Side-chain choices in a minibinder for a LytTR-type domain

A protein surface rich in charged and polar groups is already well served by water. A binder that covers it must make up for the water it displaces, with side chains of suitable charge, reach and shape. The site considered here, on an HTH LytTR-type domain-containing protein from Lactobacillales, poses that problem with a mixture of basic, polar and aromatic residues.

The target sequence: MKINYLWDTNYAKNEIRVQLHPSNQNLKINITSKQQLEVIDPKNQRHLNLDHQQILLIEAMDNLSKIYTIDNRIYYVRGRLKDLEYLAGEKIFRINNSLILNLNEVQSFKSGKYARLEVQTNDDQIFVVSRHYAKQIREIL

The starting minibinder, 80 residues long: SGRLARRLAGKEFESVEEFEEDFLAAYEGGLLTPAEAREVLRAARRQFRRDGDPAALREFEEFAADFLREMEEEVRRRNQ

Predicted starting complex, target first:
Amino acid sequence: MKINYLWDTNYAKNEIRVQLHPSNQNLKINITSKQQLEVIDPKNQRHLNLDHQQILLIEAMDNLSKIYTIDNRIYYVRGRLKDLEYLAGEKIFRINNSLILNLNEVQSFKSGKYARLEVQTNDDQIFVVSRHYAKQIREIL
Amino acid sequence: SGRLARRLAGKEFESVEEFEEDFLAAYEGGLLTPAEAREVLRAARRQFRRDGDPAALREFEEFAADFLREMEEEVRRRNQ
Repeated sequence: MKINYLWDTNYAKNEIRVQLHPSNQNLKINITSKQQLEVIDPKNQRHLNLDHQQILLIEAMDNLSKIYTIDNRIYYVRGRLKDLEYLAGEKIFRINNSLILNLNEVQSFKSGKYARLEVQTNDDQIFVVSRHYAKQIREIL
Repeated sequence: SGRLARRLAGKEFESVEEFEEDFLAAYEGGLLTPAEAREVLRAARRQFRRDGDPAALREFEEFAADFLREMEEEVRRRNQ
């Protein structure tokens, strides 16, 4: 199957046009857009767009959330963890009151005390999934 | 410290999850004795009963049972 990409600024930024031969009108097409989050670089106070899948974990702060990336960079975003729970659609899940974790970065897990779950990320860090989230996350892992 | 135990016992939690995380942080941080942990659990039970949410109370009692079972085993191992 041949795919051609045509770029046209007359489209809205959230708009995609797909042109198909009529024989393909029942073709199921999955279209994935790059999901990004506007963040603040603490080194220079600049705003930039961060790909969601670059997120390793998000740590709660008062009215800010601290983002650690897979490549060991740090960013900030305005909002509390509850405002970022929509990321669950990309397997970036809240695991306790303090943390959201990218579950795509989990290499292993085991049962923890008190019905918690212990997960190990690809960089060998250990995180605790609270009892409240453990059952759902175990089913995803 | 006994002050932390009294603060936890007097605090009103918005959810069982909030209680579990605060309580375990205190206990695993070495800030609550087993006796103090039992006192905090008794106080939290009174709160969740007053709140009148049967699902929350059931969630709390499941946590408390799991915690006490593991704490009693830990205390027994320490005394060997």

All structures and binding effects below are a model's computed guesses, presumably reasonable but never measured. Every residue numbered above 80 belongs to the target, and the others named here belong to the binder.

The starting design met the target with its second and fourth helices. Each round made one mutation in the current lead, meaning the best design up to that point.

With E17N, in helix 2, the binder was expected to bind more tightly. Glu17 had rested against the target's His132 and Tyr133. Asn17 kept the His132 contact and hydrogen-bonded to Asn97 and Ser130. An amide can both donate and accept hydrogen bonds, which may have suited these polar neighbours. This variant became the current lead.

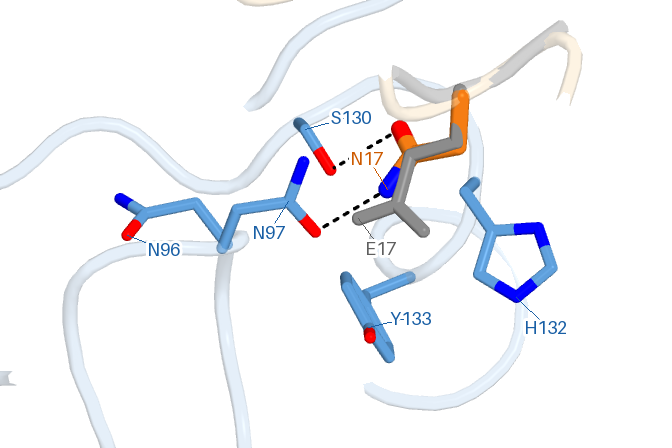
E17N with the old side chain in gray, the new one in orange, and target residues Asn96, Asn97, Ser130, His132 and Tyr133 in blue. Each close-up shows one of several predicted models, with close polar atoms joined by dashes; some don't hold up in repeat predictions, and the text doesn't count them.

The next round introduced E28N, and a large loss of predicted binding followed. Glu28, farther along helix 2, had formed a salt bridge with the target's Arg116. The shorter, neutral asparagine only grazed Arg116 and Tyr114, so the missing ion pair was the likely cost. Glu28 stayed.

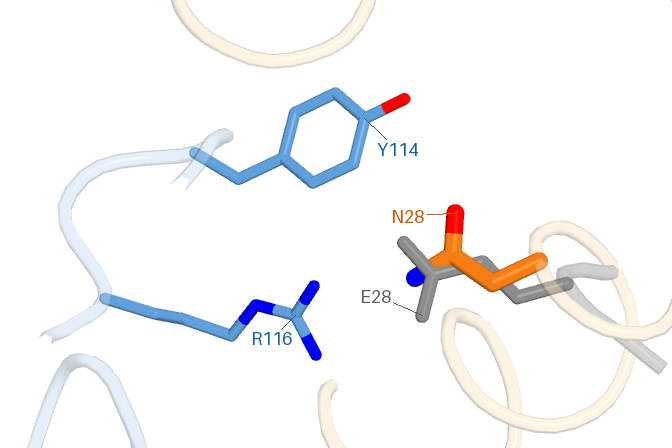
E28N beside target residues Tyr114 and Arg116.

As a result of F63Y, in helix 4, computed affinity decreased. Phe63 had lightly brushed Tyr114 and Arg131, whereas tyrosine lay against Arg131. Polar contacts appeared elsewhere, including a salt bridge from binder Glu20 to Arg131, but Asn17 lost its bond to Ser130. These mixed changes did not clearly explain the decline, and the mutation was dropped.

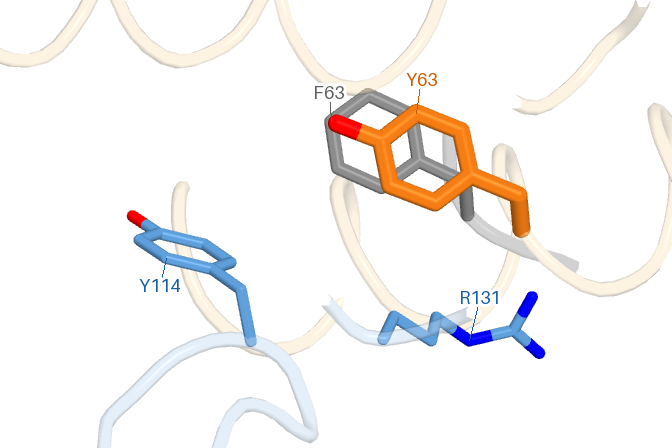
F63Y beside target residues Tyr114 and Arg131.

Per the model, F63W probably left recognition of the target intact. Tryptophan also lay against Arg131, which gained salt bridges from binder Glu20 and Glu59 while losing that from Asp66. The bond between Asn17 and Ser130 went too. Gains and losses may have cancelled, and the current lead kept Phe63.

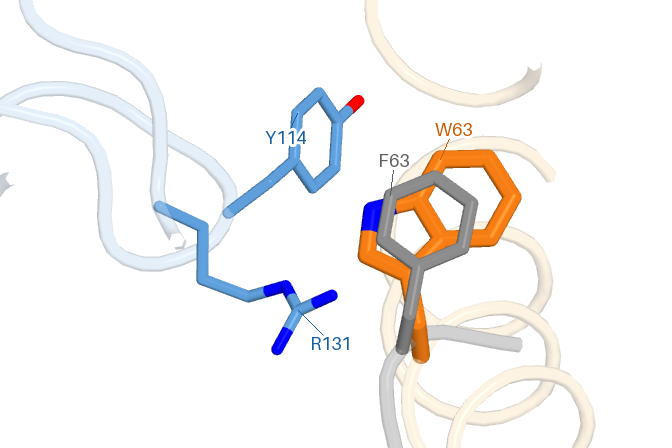
F63W beside target residues Tyr114 and Arg131.

Binding was next modelled for E21L, which hurt it severely. Glu21, in helix 2, had nestled against Asn96, Asn97 and Ser130, hydrogen-bonding to Ser130 and the Asn97 backbone. With leucine, the binder could not be placed reliably, leaving no new contacts to read. A hydrocarbon side chain presumably could not satisfy those polar groups. Glu21 stayed.

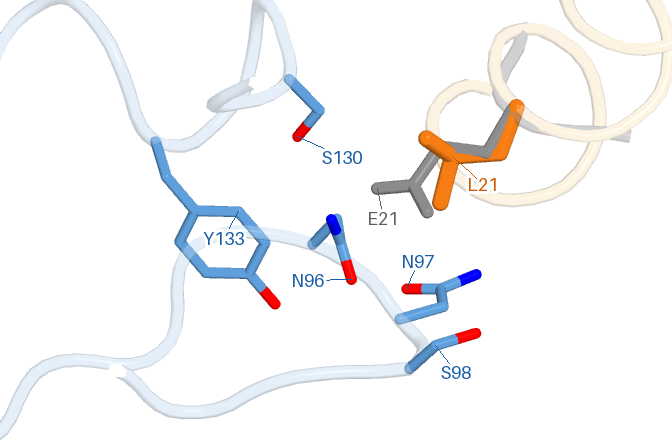
E21L among target residues including Asn96, Asn97 and Ser130.

With E21D, the binder was expected to bind less tightly. Aspartate preserved the charge and the bond to the Asn97 backbone but lost touch with Asn96 and Ser130. It is one methylene shorter than glutamate, so reach seemed to matter even when charge was conserved. The current lead stood.

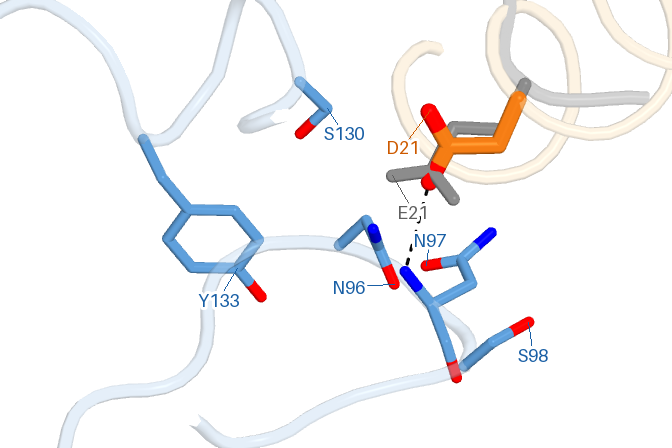
E21D among target residues including Asn96, Asn97 and Ser130.

The binder was then changed by E28L, and the predicted result was weaker binding. Leucine leaned on Tyr114 but gave up the salt bridge to Arg116. Nonpolar contact with the ring may explain why it cost less than asparagine had, though it too was set aside.

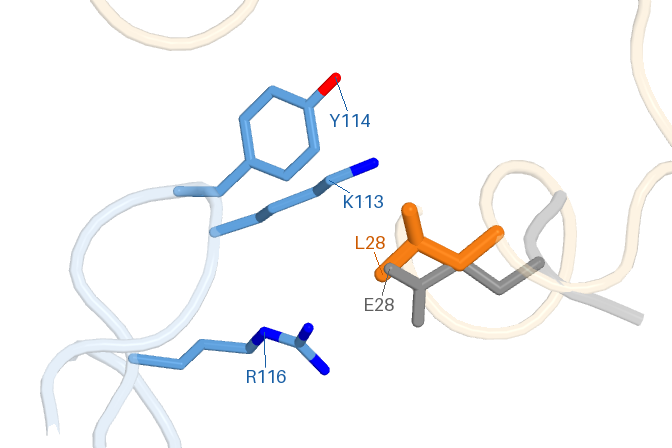
E28L near target residues Lys113, Tyr114 and Arg116.

As a result of E28Q, modelled affinity fell sharply. Glutamine touched Tyr114 and still reached Arg116, with a hydrogen bond in place of the salt bridge. Because glutamine is nearly the same shape as glutamate, this comparison pointed to the negative charge as the valuable feature. Glu28 was retained.

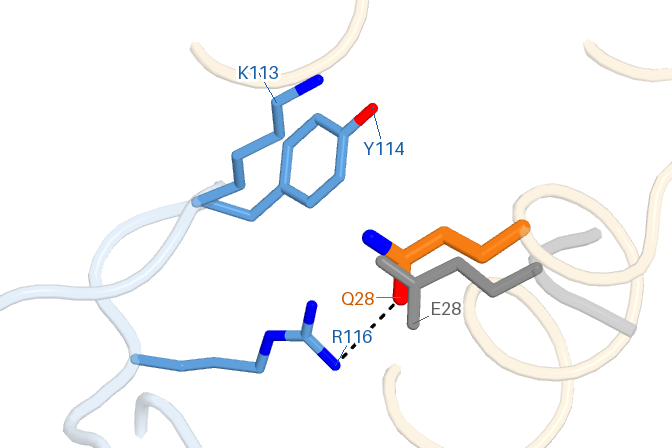
E28Q near target residues Lys113, Tyr114 and Arg116.

Per the model, E21S probably impaired recognition greatly. Serine scarcely reached Asn97 and made none of glutamate's hydrogen bonds, and Asn17 lost its bond to Ser130. New helix 4 contacts with His132, Arg131 and Lys113 evidently did not compensate. A small polar group seemed insufficient here, and the mutation was discarded.

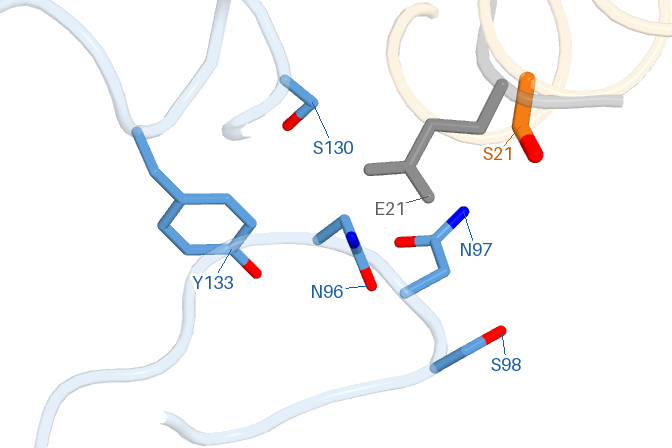
E21S among target residues including Asn96, Asn97 and Ser130.

Binding was computed for E18Y, which neither helped nor hurt appreciably. Glu18, in helix 2, had only skimmed Asn97. Tyrosine made fuller contact with it, and Glu21 gained a hydrogen bond to the same residue. Added contact did not amount to a better design, so Glu18 remained.

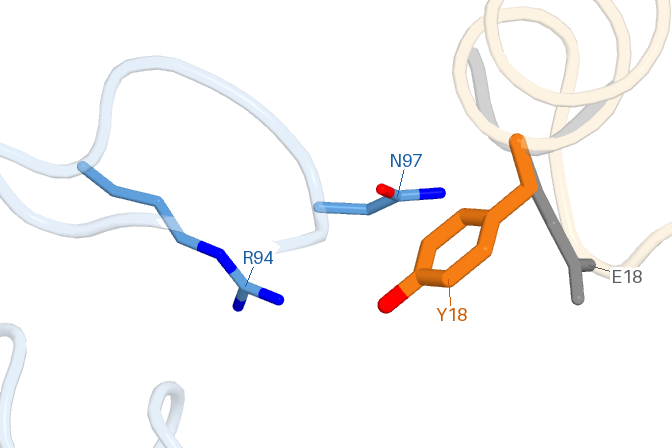
E18Y near target residues Arg94 and Asn97.

With E20Y, also in helix 2, a looser hold on the target was predicted. Glu20 had been at the edge of contact with Arg131, while tyrosine pressed against it. Charges attract over a distance, so removing an acid near this arginine may have cost more than the ring returned. Glu20 was kept.

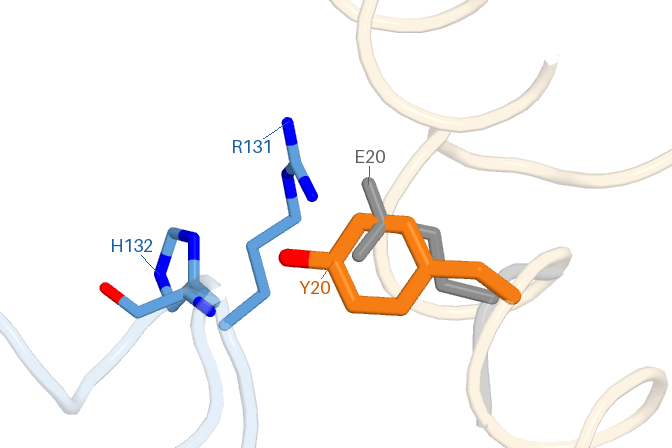
E20Y near target residues Arg131 and His132.

The following round brought E21I, and with it a severe impairment of predicted binding. As with leucine, no trustworthy arrangement of the complex emerged. Isoleucine's side chain cannot replace glutamate's hydrogen bonds to Asn97 and Ser130, which fitted the inference that this position needed a polar tip on a long stalk. The current lead was unchanged.

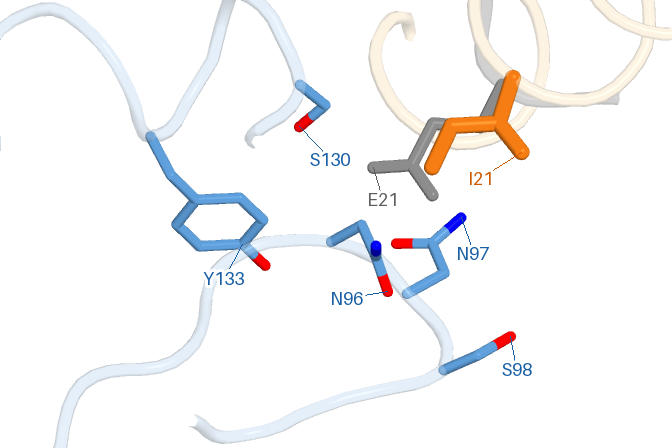
E21I among target residues including Asn96, Asn97 and Ser130.

As a result of E28G, computed affinity dropped steeply. Glycine made no lasting contact in place of the Arg116 salt bridge, and although binder Tyr27 now met Tyr114, Asn17 lost its bond to Ser130. Lost charge was again the likely cause, perhaps compounded by glycine's tendency to loosen helices. Glu28 stayed.

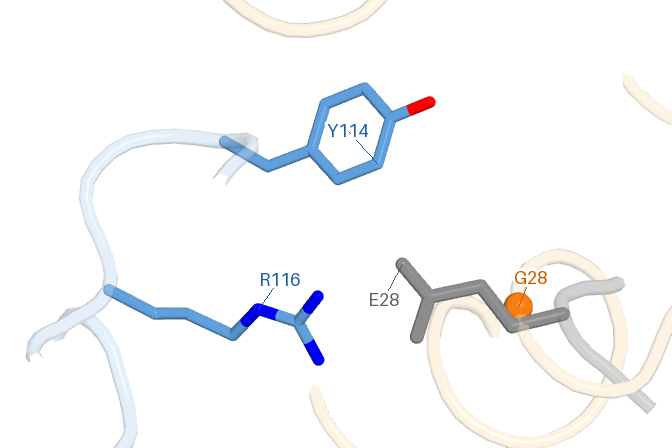
E28G beside target residues Tyr114 and Arg116.

Per the model, N17Y probably weakened recognition. Tyrosine lay against Asn97 and His132 but lacked asparagine's hydrogen bonds to Asn97 and Ser130. Although Glu20 and Glu21 gained polar contacts, the compact amide apparently suited this spot better than a bulky ring, and it was retained.

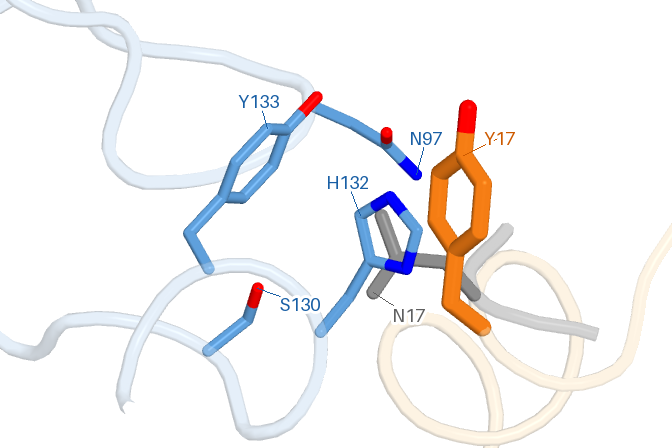
N17Y among target residues Asn97, Ser130, His132 and Tyr133.

Binding was modelled for R42A, which made little difference. This helix 3 position had no persistent contact with the target as either arginine or alanine, consistent with its lying outside the interface. The mutation was not carried forward.

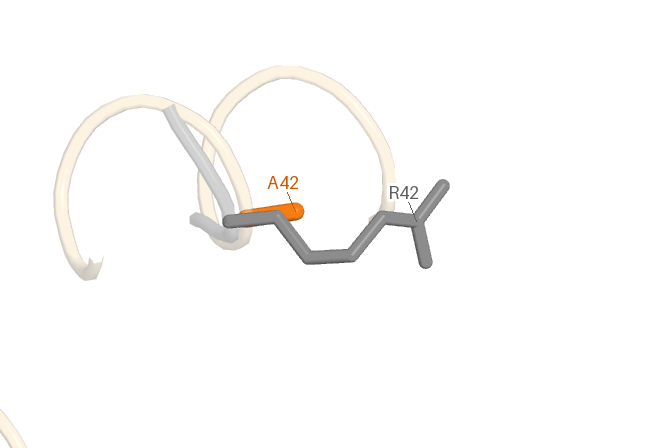
R42A, with no target residue near enough to be drawn.

With E12K, the binder was expected to bind about as tightly as before. Neither side chain at this loop position engaged the target steadily, which probably explains why even a charge reversal was tolerated. The current lead kept Glu12.

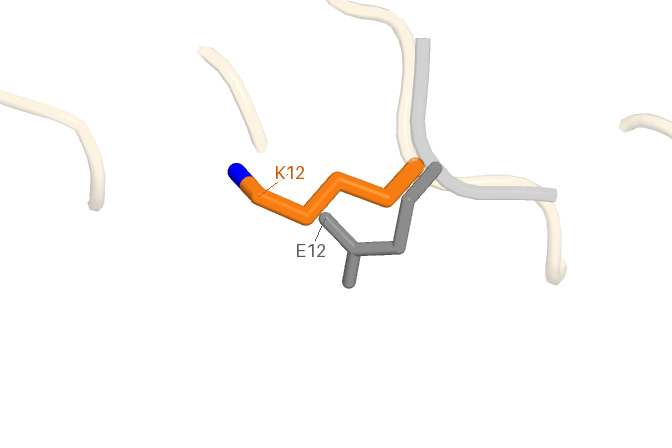
E12K, with no target residue near enough to be drawn.

The binder was next changed by E59D, and predicted binding was enhanced. Glu59, in helix 4, had only brushed His132, whereas Asp59 formed a salt bridge with Arg131. Binder Glu20 also paired with that arginine, while Asp66 let go of it. The shorter side chain may have held its charge in a more useful place. This variant became the current lead.

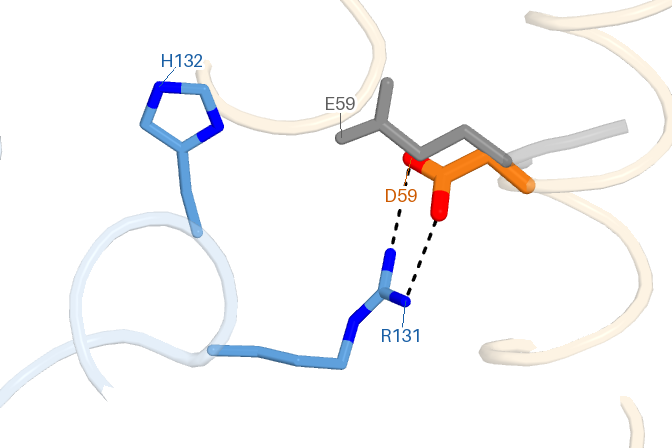
E59D near target residues Arg131 and His132.

As a result of D66I, also in helix 4, computed affinity increased. Asp66, no longer paired with Arg131, had been making only glancing contact with Tyr114 and Ala115. Isoleucine settled against both, and backbone-mediated hydrogen bonds appeared between binder Asp59 and Arg131 and between binder Glu70 and Tyr114. Replacing an unpaired charge with hydrocarbon plausibly suited the nonpolar surfaces of this target loop. The mutation was kept.

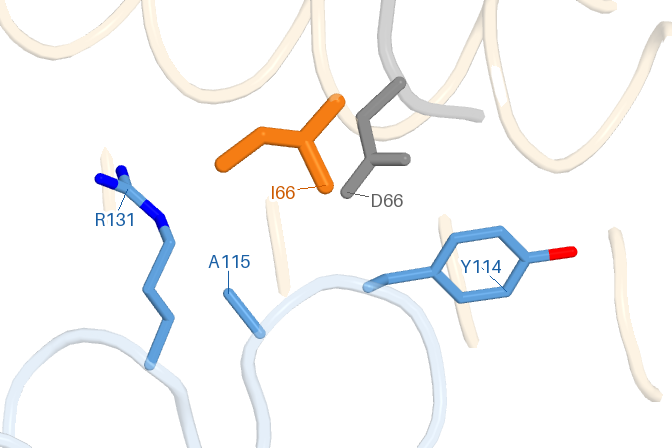
D66I near target residues Tyr114, Ala115 and Arg131.

The best design of the series combined E17N, E59D and D66I. It was predicted to bind far better than the start, and its interface was modelled with confidence.

Its sequence: SGRLARRLAGKEFESVNEFEEDFLAAYEGGLLTPAEAREVLRAARRQFRRDGDPAALRDFEEFAAIFLREMEEEVRRRNQ

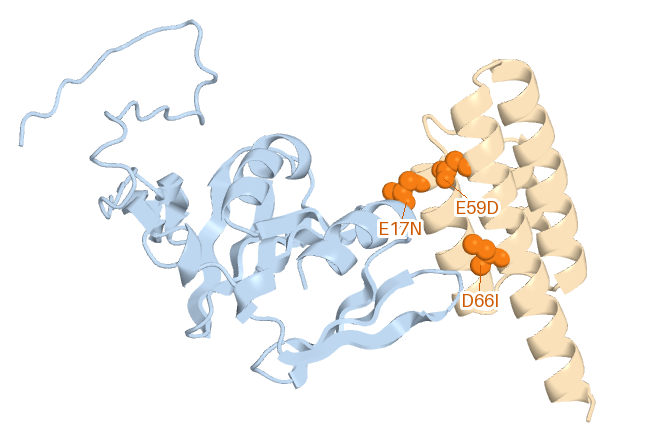
The whole final complex, with the target in pale blue, the binder in pale orange and the side chains that differ from the start as orange spheres.

For this target, the predictions most strongly favored glutamate at binder positions 21 and 28. Glu21 reached the polar groups of Asn97 and Ser130, Glu28 paired with Arg116, and every replacement tried at either position fared worse. Position 17 favored asparagine, although in the final model it simply rested on His132, so its earlier hydrogen bonds may not be the whole explanation.

Around the target's Arg131, the favored design placed the acids Glu20, Asp59 and Glu62. Around Tyr114 it placed the nonpolar Leu24, Ile66 and Phe67, with Glu70 bonding to that tyrosine's backbone and Glu74 pairing with Lys113. Of these positions, only 20, 59 and 66 were varied, and isoleucine was tried only with Asp59 present.

The predictions argued against shortening Glu21 or making it nonpolar, neutralizing Glu28, and putting tyrosine at positions 17, 20 or 63. They favored acids of suitable length facing the arginines and the polar patch, with hydrophobic side chains gathered at the loop that carries Tyr114 and Ala115.